Side-chain changes in a nanobody against a Chitinibacteraceae transcriptional antiterminator

An arginine on one of the target's loops was the most distinctive residue of this site, with hydrogen bonds reaching it from both a nanobody loop and the nanobody framework. Beside it lay a stretch of strands bearing leucine, proline and valine, bordered by threonines and charged residues. The target was a transcriptional antiterminator from Chitinibacteraceae, possibly just one domain of it, and the binder was a 126-residue nanobody. All structures and outcomes here were computed rather than measured, so the predicted effects on binding may be mistaken.

Target sequence: MTDYSPISCELHDYLEIACMHRYPLLVERREAPDCLGVALDVFGRHGGEYLRLSTRDGVLDVRLDNLVAITPTEEQARFGRVEYRI

Starting nanobody: QVQLVESGGGSVQAGGSLRLSCAASGNIALILEMGWFRQAPGKEREGVAALQVLLDITYYADSVKGRFTVSLDNAKNTVYLQMNSLKPEDTALYYCAAEHVVYDRSRRGLKFYDYWGQGTQVTVSA

Structure prediction before any mutation:
């Protein structure tokens, strides 16, 4: 869990789409509560990749290998719930 | 596991104003939208106003546009309904409601309010 495991290109593409459209996401995470936030950016830092979210409580960065699933909450989103394998 | 408590109802003369409050408590981190509904005696419940929490997008029934304003105080977890230029036809029991995020994609696109308050009475005299 401390060592970063890259996610597939297909799964990475969903994050890029969410950021491009600024989708509000339901984000399910390993070992942390589910959260809601607007997708802002996907970036690399210190040997890992992160999803930046704007939540009601401020900005939150989630390491991509901690993602369990993302679900855009808007009716017109281009995709539904996407599972990110352990 | 969300509780909603309305307050601020009462009696007022036509043309007057009232502000309703809806305090939310419990597991509120996953609330997508909060809204106000009303029901007059002998009538069906109707939507009045709603606010999407993350996007600050507001919606109003045509009958209240320009007179009512919905707003959110994140620090207090409280939604307000400012009601101005009140009319006798605004007399109703007003309910606060909240939409929790839906994990099941089959419900995407449906407006579904999971939590409801007990209501607060608004009475507008001619």
């Amino acid at each position: 869990m401390t060592d970063y495991s890259p996610i597939s290109c297909e799964l990475h593409d969903y994050l890029e789409i969410a950021c491009m459209h600024r989708y509000p996401l339901l984000v399910e995470r390993r070992e942390a509560p589910d959260c809601l936030g607007v997708a802002l950016d996907v970036f690399g830092r210190h040997g890992g990749e992160y999803l930046r979210l704007s939540t009601r409580d401020g900005v939150l960065d989630v390491r991509l290998d901690n993602l369990v699933a993302i679900t855009p909450t808007e009716e017109q989103a281009r995709f539904g719930r996407v599972e990110y394998r352990i | 596991q969300v509780q909603l408590v309305e307050s601020g109802g009462g009696s007022v003369q036509a043309g007057g104003s009232l502000r309703l409050s809806c305090a939310a408590s419990g597991n509120i981190a996953l609330i997508l939208e909060m809204g106000w509904f009303r029901q007059a005696p002998g009538k069906e419940r109707e939507g009045v106003a709603a606010l999407q929490v993350l996007l600050d997008i507001t919606y109003y029934a045509d009958s209240v546009k320009g007179r009512f304003t919905v707003s959110l105080d994140n620090a207090k977890n409280t939604v307000y309904l400012q009601m101005n230029s009140l009319k006798p036809e605004d007399t109703a029991l007003y309910y606060c409601a909240a939409e929790h995020v839906v994990y099941d994609r089959s419900r995407r696109g449906l407006k579904f309010y999971d939590y409801w308050g007990q209501g607060t009475q608004v009475t507008v005299s001619a």

Numbering runs sequentially along each chain and follows no antibody scheme. In the starting model that arginine, target Arg56, was hydrogen bonded to the backbone of binder Ile28 and to framework residues Asn74 and Asn77. Target Leu36 lay against binder residues from all three binding loops: Leu30 and Leu32 of CDR1, Leu54 of CDR2 and Val101 of CDR3. Each mutant was compared with the parent sequence, meaning the best design up to that point.

The first mutant had methionine in place of binder Leu32, which rested on target Leu36 and Thr73. Predicted binding was essentially unchanged, and the parent sequence stayed. Methionine kept Thr73 but lost Leu36, while binder Arg108 picked up contact with target Glu75, including a hydrogen bond to its backbone. The loss and the gain may have offset each other.

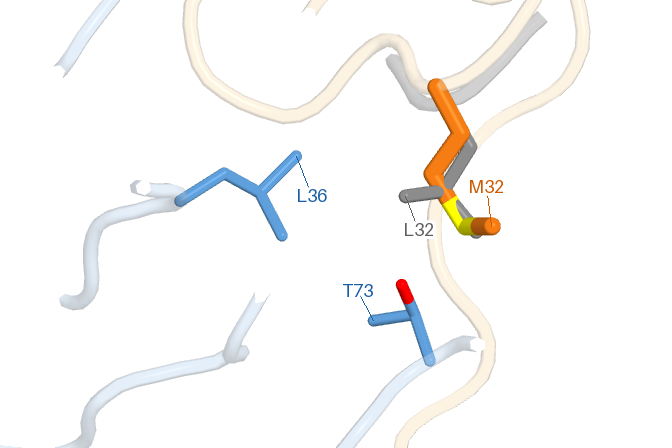
Methionine in place of Leu32 near target Leu36 and Thr73, with the old side chain gray, the new one orange and target residues blue. Throughout, dashed lines are the polar contacts of just the one model drawn; only those that persist from model to model count as bonds in the text.

The next mutant combined isoleucine in place of binder Leu54, leucine in place of Tyr103 and phenylalanine in place of Arg105. On the target, Leu54 had covered Leu36, Gly37, Thr55 and Arg56; Tyr103 had touched Leu26, Glu28 and Asp34, hydrogen bonding to the last; and Arg105 had lain against Gly80. The calculation strongly disfavored the combination and could not place the nanobody reliably. Two separate parts of the interface had been altered, so no single change could be blamed.

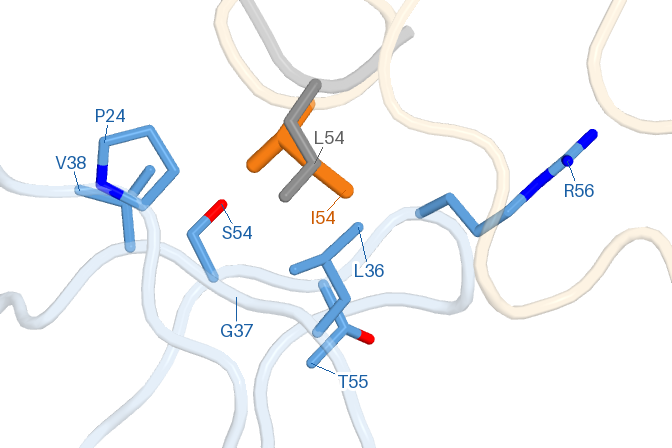
Isoleucine in place of Leu54, with target residues including Leu36, Gly37, Thr55 and Arg56.

Isoleucine in place of binder Leu54 was then paired with arginine in place of Ile28, whose backbone bonded to target Arg56. Predicted binding was much weaker, with no trustworthy binding geometry. Isoleucine branches closer to the backbone than leucine and may have fitted poorly over target Leu36 and Gly37. The new arginine could also have been repelled by Arg56, and this mutant did not separate the two explanations.

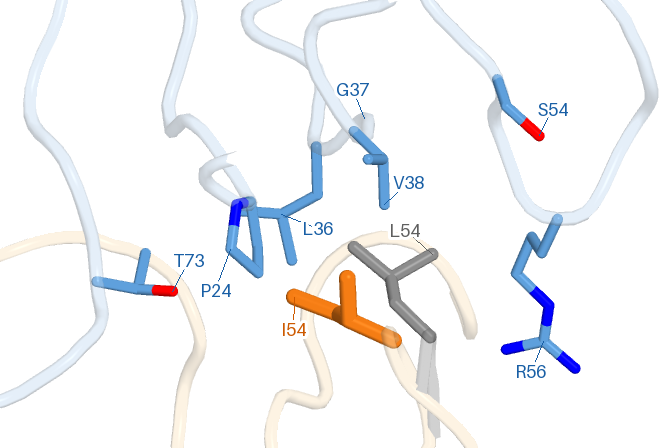
Isoleucine in place of Leu54, overlaid on the parent's pose beside target Leu36, Gly37, Val38 and Arg56.

Another mutant put aspartate in place of binder Leu54, over that same patch, and phenylalanine in place of Leu55, which leaned on target Pro24. This was predicted to destabilize the complex severely, and the model settled on no convincing arrangement. Burying a carboxylate against nonpolar groups is usually costly, though the bulkier ring at 55 may have contributed too.

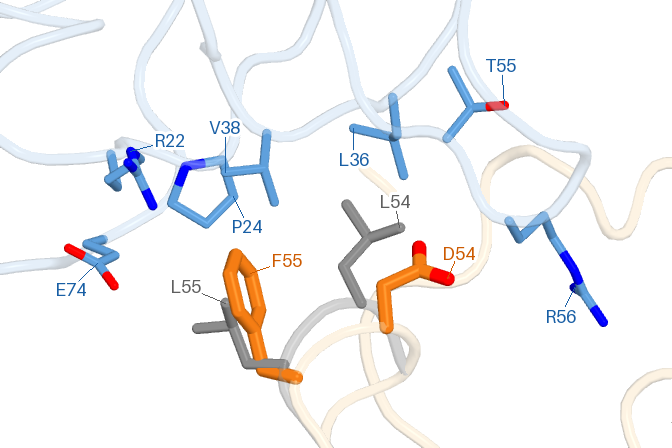
Aspartate in place of Leu54 and phenylalanine in place of Leu55, overlaid on the parent's pose near target Pro24, Leu36, Val38 and Arg56.

Next came proline in place of binder Ala29, which only grazed target Leu36, together with serine in place of Leu55, the partner of target Pro24. The pair was heavily disfavored by the calculation, leaving the docking uncertain. Serine offers little nonpolar surface to a proline ring, and a new proline restricts the backbone of CDR1. Either could have been responsible.

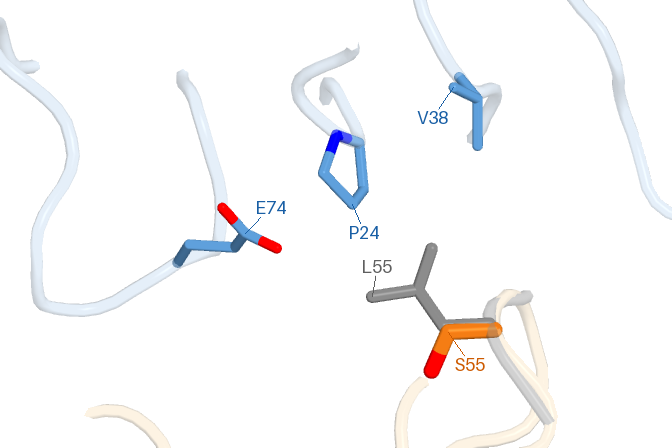
Serine in place of Leu55, overlaid on the parent's pose with target Pro24, Val38 and Glu74.

Leucine in place of binder Ile31 was tested alone, at a position that hardly reached target Leu36. Predicted binding became far weaker, and no dependable pose emerged. The contacts did not explain this, although Ile31 may have helped shape the loop that presented Leu30 and Leu32.

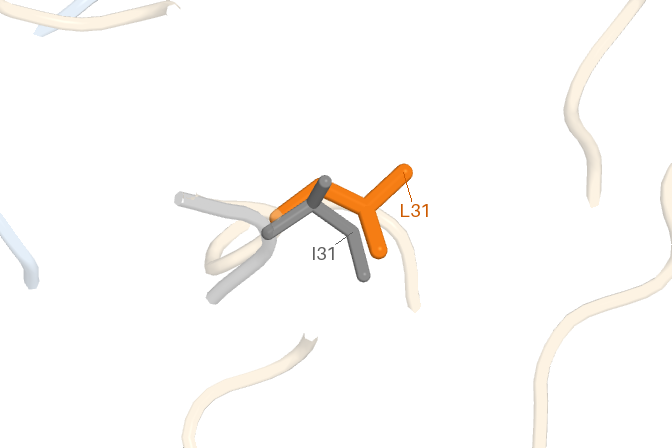
Leucine in place of Ile31, overlaid on the parent's pose, with no target residue close enough to draw.

Its neighbor was changed next, with serine in place of binder Leu30, which lay along target Asp34, Cys35 and Leu36. The change was predicted to destabilize the complex, and the nanobody's position became doubtful. A short polar side chain probably could not cover the surface that leucine had buried.

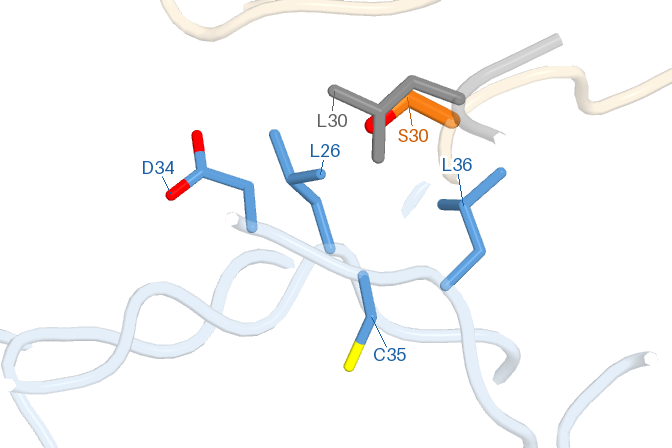
Serine in place of Leu30, with target Leu26, Asp34, Cys35 and Leu36.

Proline in place of binder Ala29, at the fringe of target Leu36, then returned on its own. The calculation disfavored it strongly and again gave no reliable placement. With so little direct contact to lose, a distorted CDR1 backbone was the likelier cause. Proline alone was therefore enough to account for the earlier double mutant, which left the effect of serine at 55 unknown.

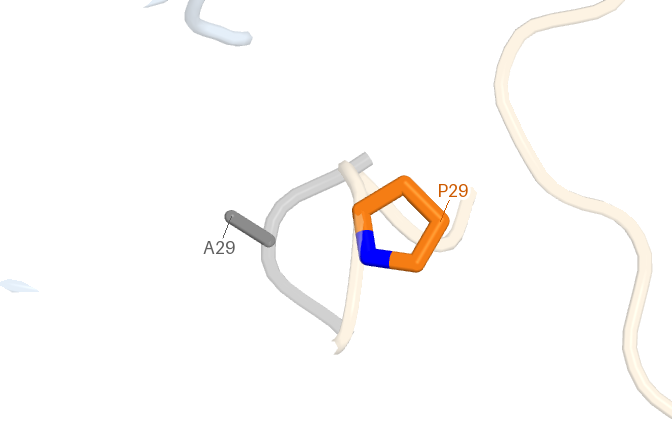
Proline in place of Ala29, overlaid on the parent's pose, with no target residue within drawing range.

In CDR3, one mutant carried arginine in place of binder Gly109, which just brushed target Glu75. Predicted binding was stronger, and this became the parent sequence. Arg109 itself made no lasting contact with the target, but the interface shifted. Binder Tyr103 left target Leu26 and Glu28 and met Arg81, binder Val101 also left Leu26, binder Arg105 formed a salt bridge with target Glu28, and binder Val53 came against target Arg56. Replacing a flexible glycine may have steered the loop into a different shape.

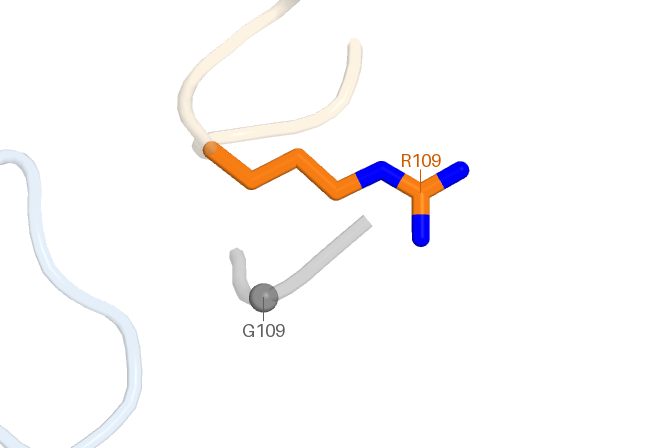
Arginine in place of Gly109, with the earlier binder overlaid on the new pose and no target residue near enough to show.

On that background came threonine in place of binder Glu33, which had no consistent target contact, and isoleucine in place of Val53, now against target Arg56. Together they were predicted to stabilize the complex, and both were carried forward. Thr33 stayed clear of the target and Ile53 remained on Arg56. An extra carbon may have fitted the arginine's hydrocarbon stem better, or removing a charge from CDR1 may have helped; neither change was tested alone.

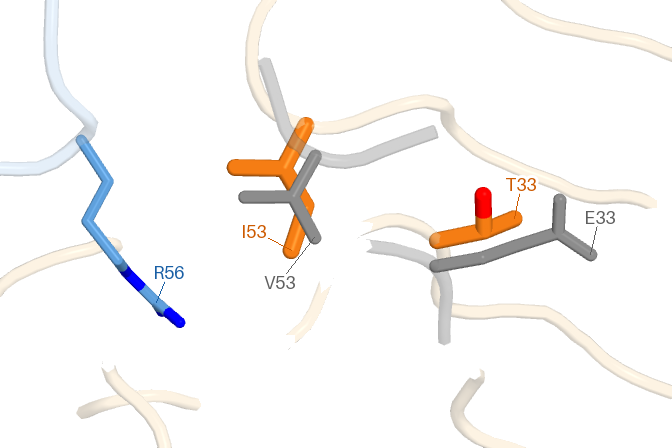
Isoleucine in place of Val53 and threonine in place of Glu33, with target Arg56.

The following mutant had threonine in place of binder Ile28, the backbone partner of target Arg56, and threonine in place of Ile57, which made no regular contact. The calculation showed no real preference, so the parent sequence was retained. Thr28 preserved the hydrogen bond and Thr57 remained off the interface. That made sense, since a bond made by the main chain need not depend on the side chain.

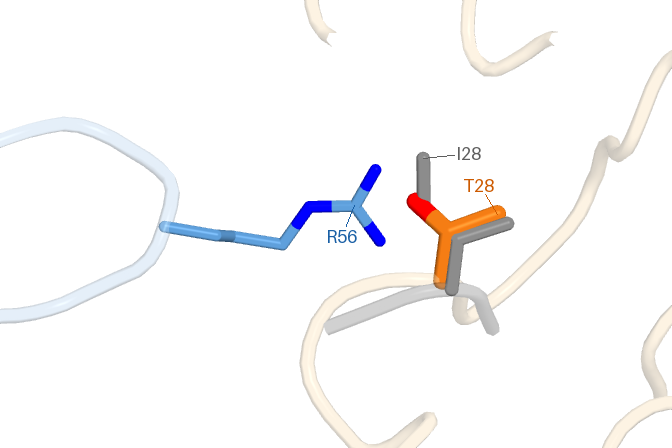
Threonine in place of Ile28, beside target Arg56.

Valine in place of binder Leu110 probed a CDR3 residue that by now sat on target Thr71 and Thr73. Predicted binding was weaker. Valine still reached both threonines, and binder Tyr103 gained contact with Thr71, but binder Leu32 lost Thr73. The shorter side chain, branched near the backbone, may have unsettled the packing where CDR1 and CDR3 met.

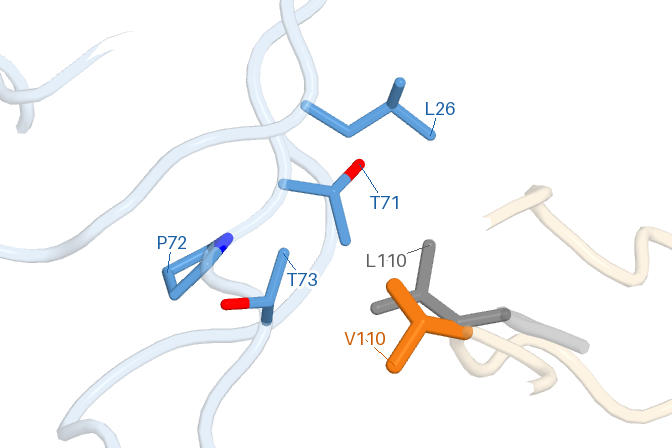
Valine in place of Leu110, with target Leu26, Thr71, Pro72 and Thr73.

A triple mutant brought leucine in place of binder Ile28, tryptophan in place of Tyr103 and alanine in place of Ser106. The old residues had respectively bonded to target Arg56 through the backbone, rested on target Arg81, and made no persistent contact. This set was favored by the calculation and became the parent sequence. Leu28 kept the bond, Ala106 stayed away from the target, and Trp103 spanned both Thr71 and Arg81. The larger ring was a plausible source of the gain, since tryptophan packs well against arginine, but it was not isolated from the other changes.

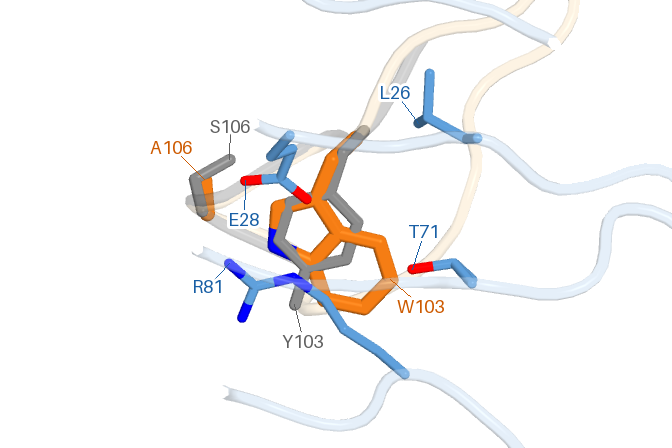
Tryptophan in place of Tyr103 and alanine in place of Ser106, with target Leu26, Glu28, Thr71 and Arg81.

Then came threonine in place of binder Leu28, by target Arg56; tyrosine in place of Trp103, on target Thr71 and Arg81; and isoleucine in place of Leu110, on target Thr71 and Thr73. The combination was predicted to destabilize the complex. Thr28 held the backbone bond, while Tyr103 touched only Arg81. Ile110 kept both threonines and added target Leu26, yet binder Leu32 lost Thr73, just as it had with valine at 110. The smaller ring and the branching at 110 were both reasonable suspects.

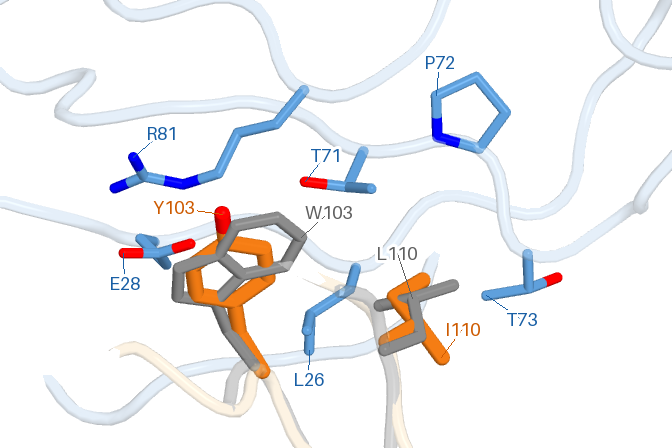
Isoleucine in place of Leu110 and tyrosine in place of Trp103, with target Leu26, Thr71, Thr73 and Arg81.

Lysine in place of binder Trp103 was a single change to the residue bridging target Thr71 and Arg81. Predicted binding fell sharply. Lysine turned to target Leu26 and Glu28 and formed salt bridges with Glu28 and Asp34, while binder Leu30 gained target Leu36 and binder Val101 gained Leu26. However, binder Ile53, Leu54 and Leu110 lost target Arg56, Val38 and Thr71, respectively. Surface salt bridges compete with water, and they apparently could not repay the loss of the ring and the packing elsewhere.

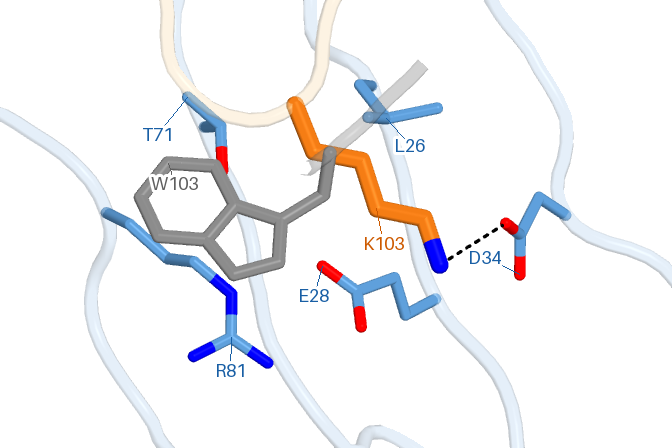
Lysine in place of Trp103, with target Leu26, Glu28, Asp34, Thr71 and Arg81.

Back in CDR2, a mutant had tryptophan in place of binder Gln52, which only skimmed target Pro24. The calculation disfavored it. The ring found no stable contact with the target, so its bulk added no useful packing, though the contacts did not reveal why the result was worse.

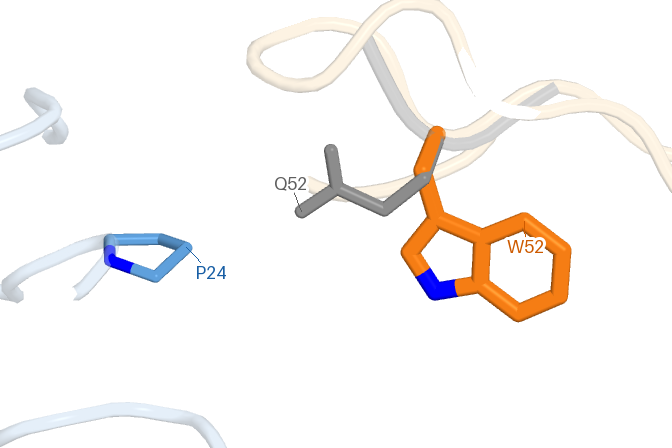
Tryptophan in place of Gln52, near target Pro24.

Histidine in place of binder Leu110 put a polar ring where leucine had covered target Thr71 and Thr73. It was predicted to destabilize the complex greatly. His110 did not stay in contact with the target, binder Trp103 lost Thr71, and binder Ile53 lost target Arg56. Leucine had probably both covered the threonines' methyl groups and supported the surrounding interface.

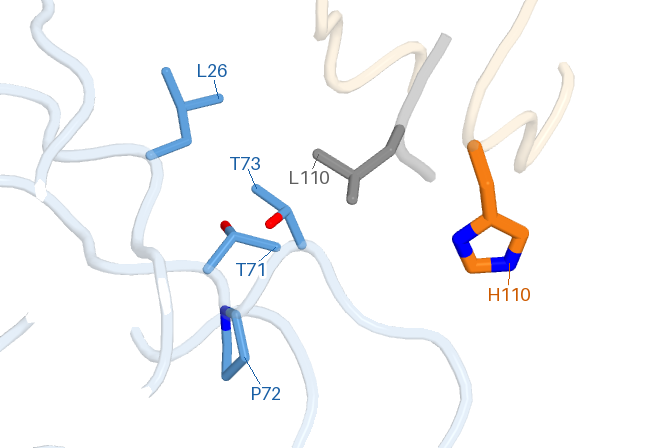
Histidine in place of Leu110, with target Leu26, Thr71, Pro72 and Thr73.

The best design overall was the mutant that introduced Trp103, and it differed from the start by Leu28, Thr33, Ile53, Trp103, Ala106 and Arg109. Its predicted binding was far stronger than the starting nanobody's, and its interface was modelled with confidence.

Final nanobody: QVQLVESGGGSVQAGGSLRLSCAASGNLALILTMGWFRQAPGKEREGVAALQILLDITYYADSVKGRFTVSLDNAKNTVYLQMNSLKPEDTALYYCAAEHVVWDRARRRLKFYDYWGQGTQVTVSA

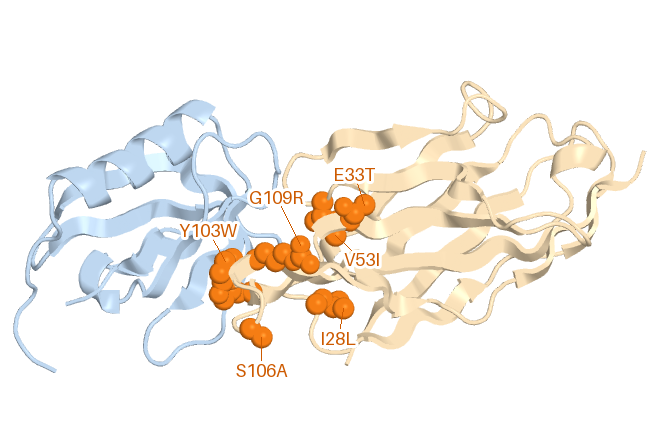
The whole final complex, with the target pale blue, the binder pale orange and the side chains that differ from the start as orange spheres.

Taken together, the predictions favored a largely nonpolar binder face with a polar anchor at target Arg56. That arginine took hydrogen bonds from Asn74, Asn77 and the backbone at 28, where isoleucine, leucine and threonine all served, and it packed against Ile53. Binder Leu30, Leu32, Leu54, Leu55 and Val101 covered the target surface around Pro24 and from Asp34 to Val38. Methionine was tolerated at 32, whereas every mutant that replaced Leu54 was disfavored, though always alongside other changes. In CDR3 the calculation favored a large aromatic at 103 across target Thr71 and Arg81, leucine at 110 on Thr71 and Thr73, and arginine over glycine at 109 despite its lack of direct contact. The changes to avoid, by these predictions, were proline at 29, serine at 30, leucine at 31, tryptophan at 52, valine or histidine at 110, and trading the ring at 103 for a lysine and its salt bridges.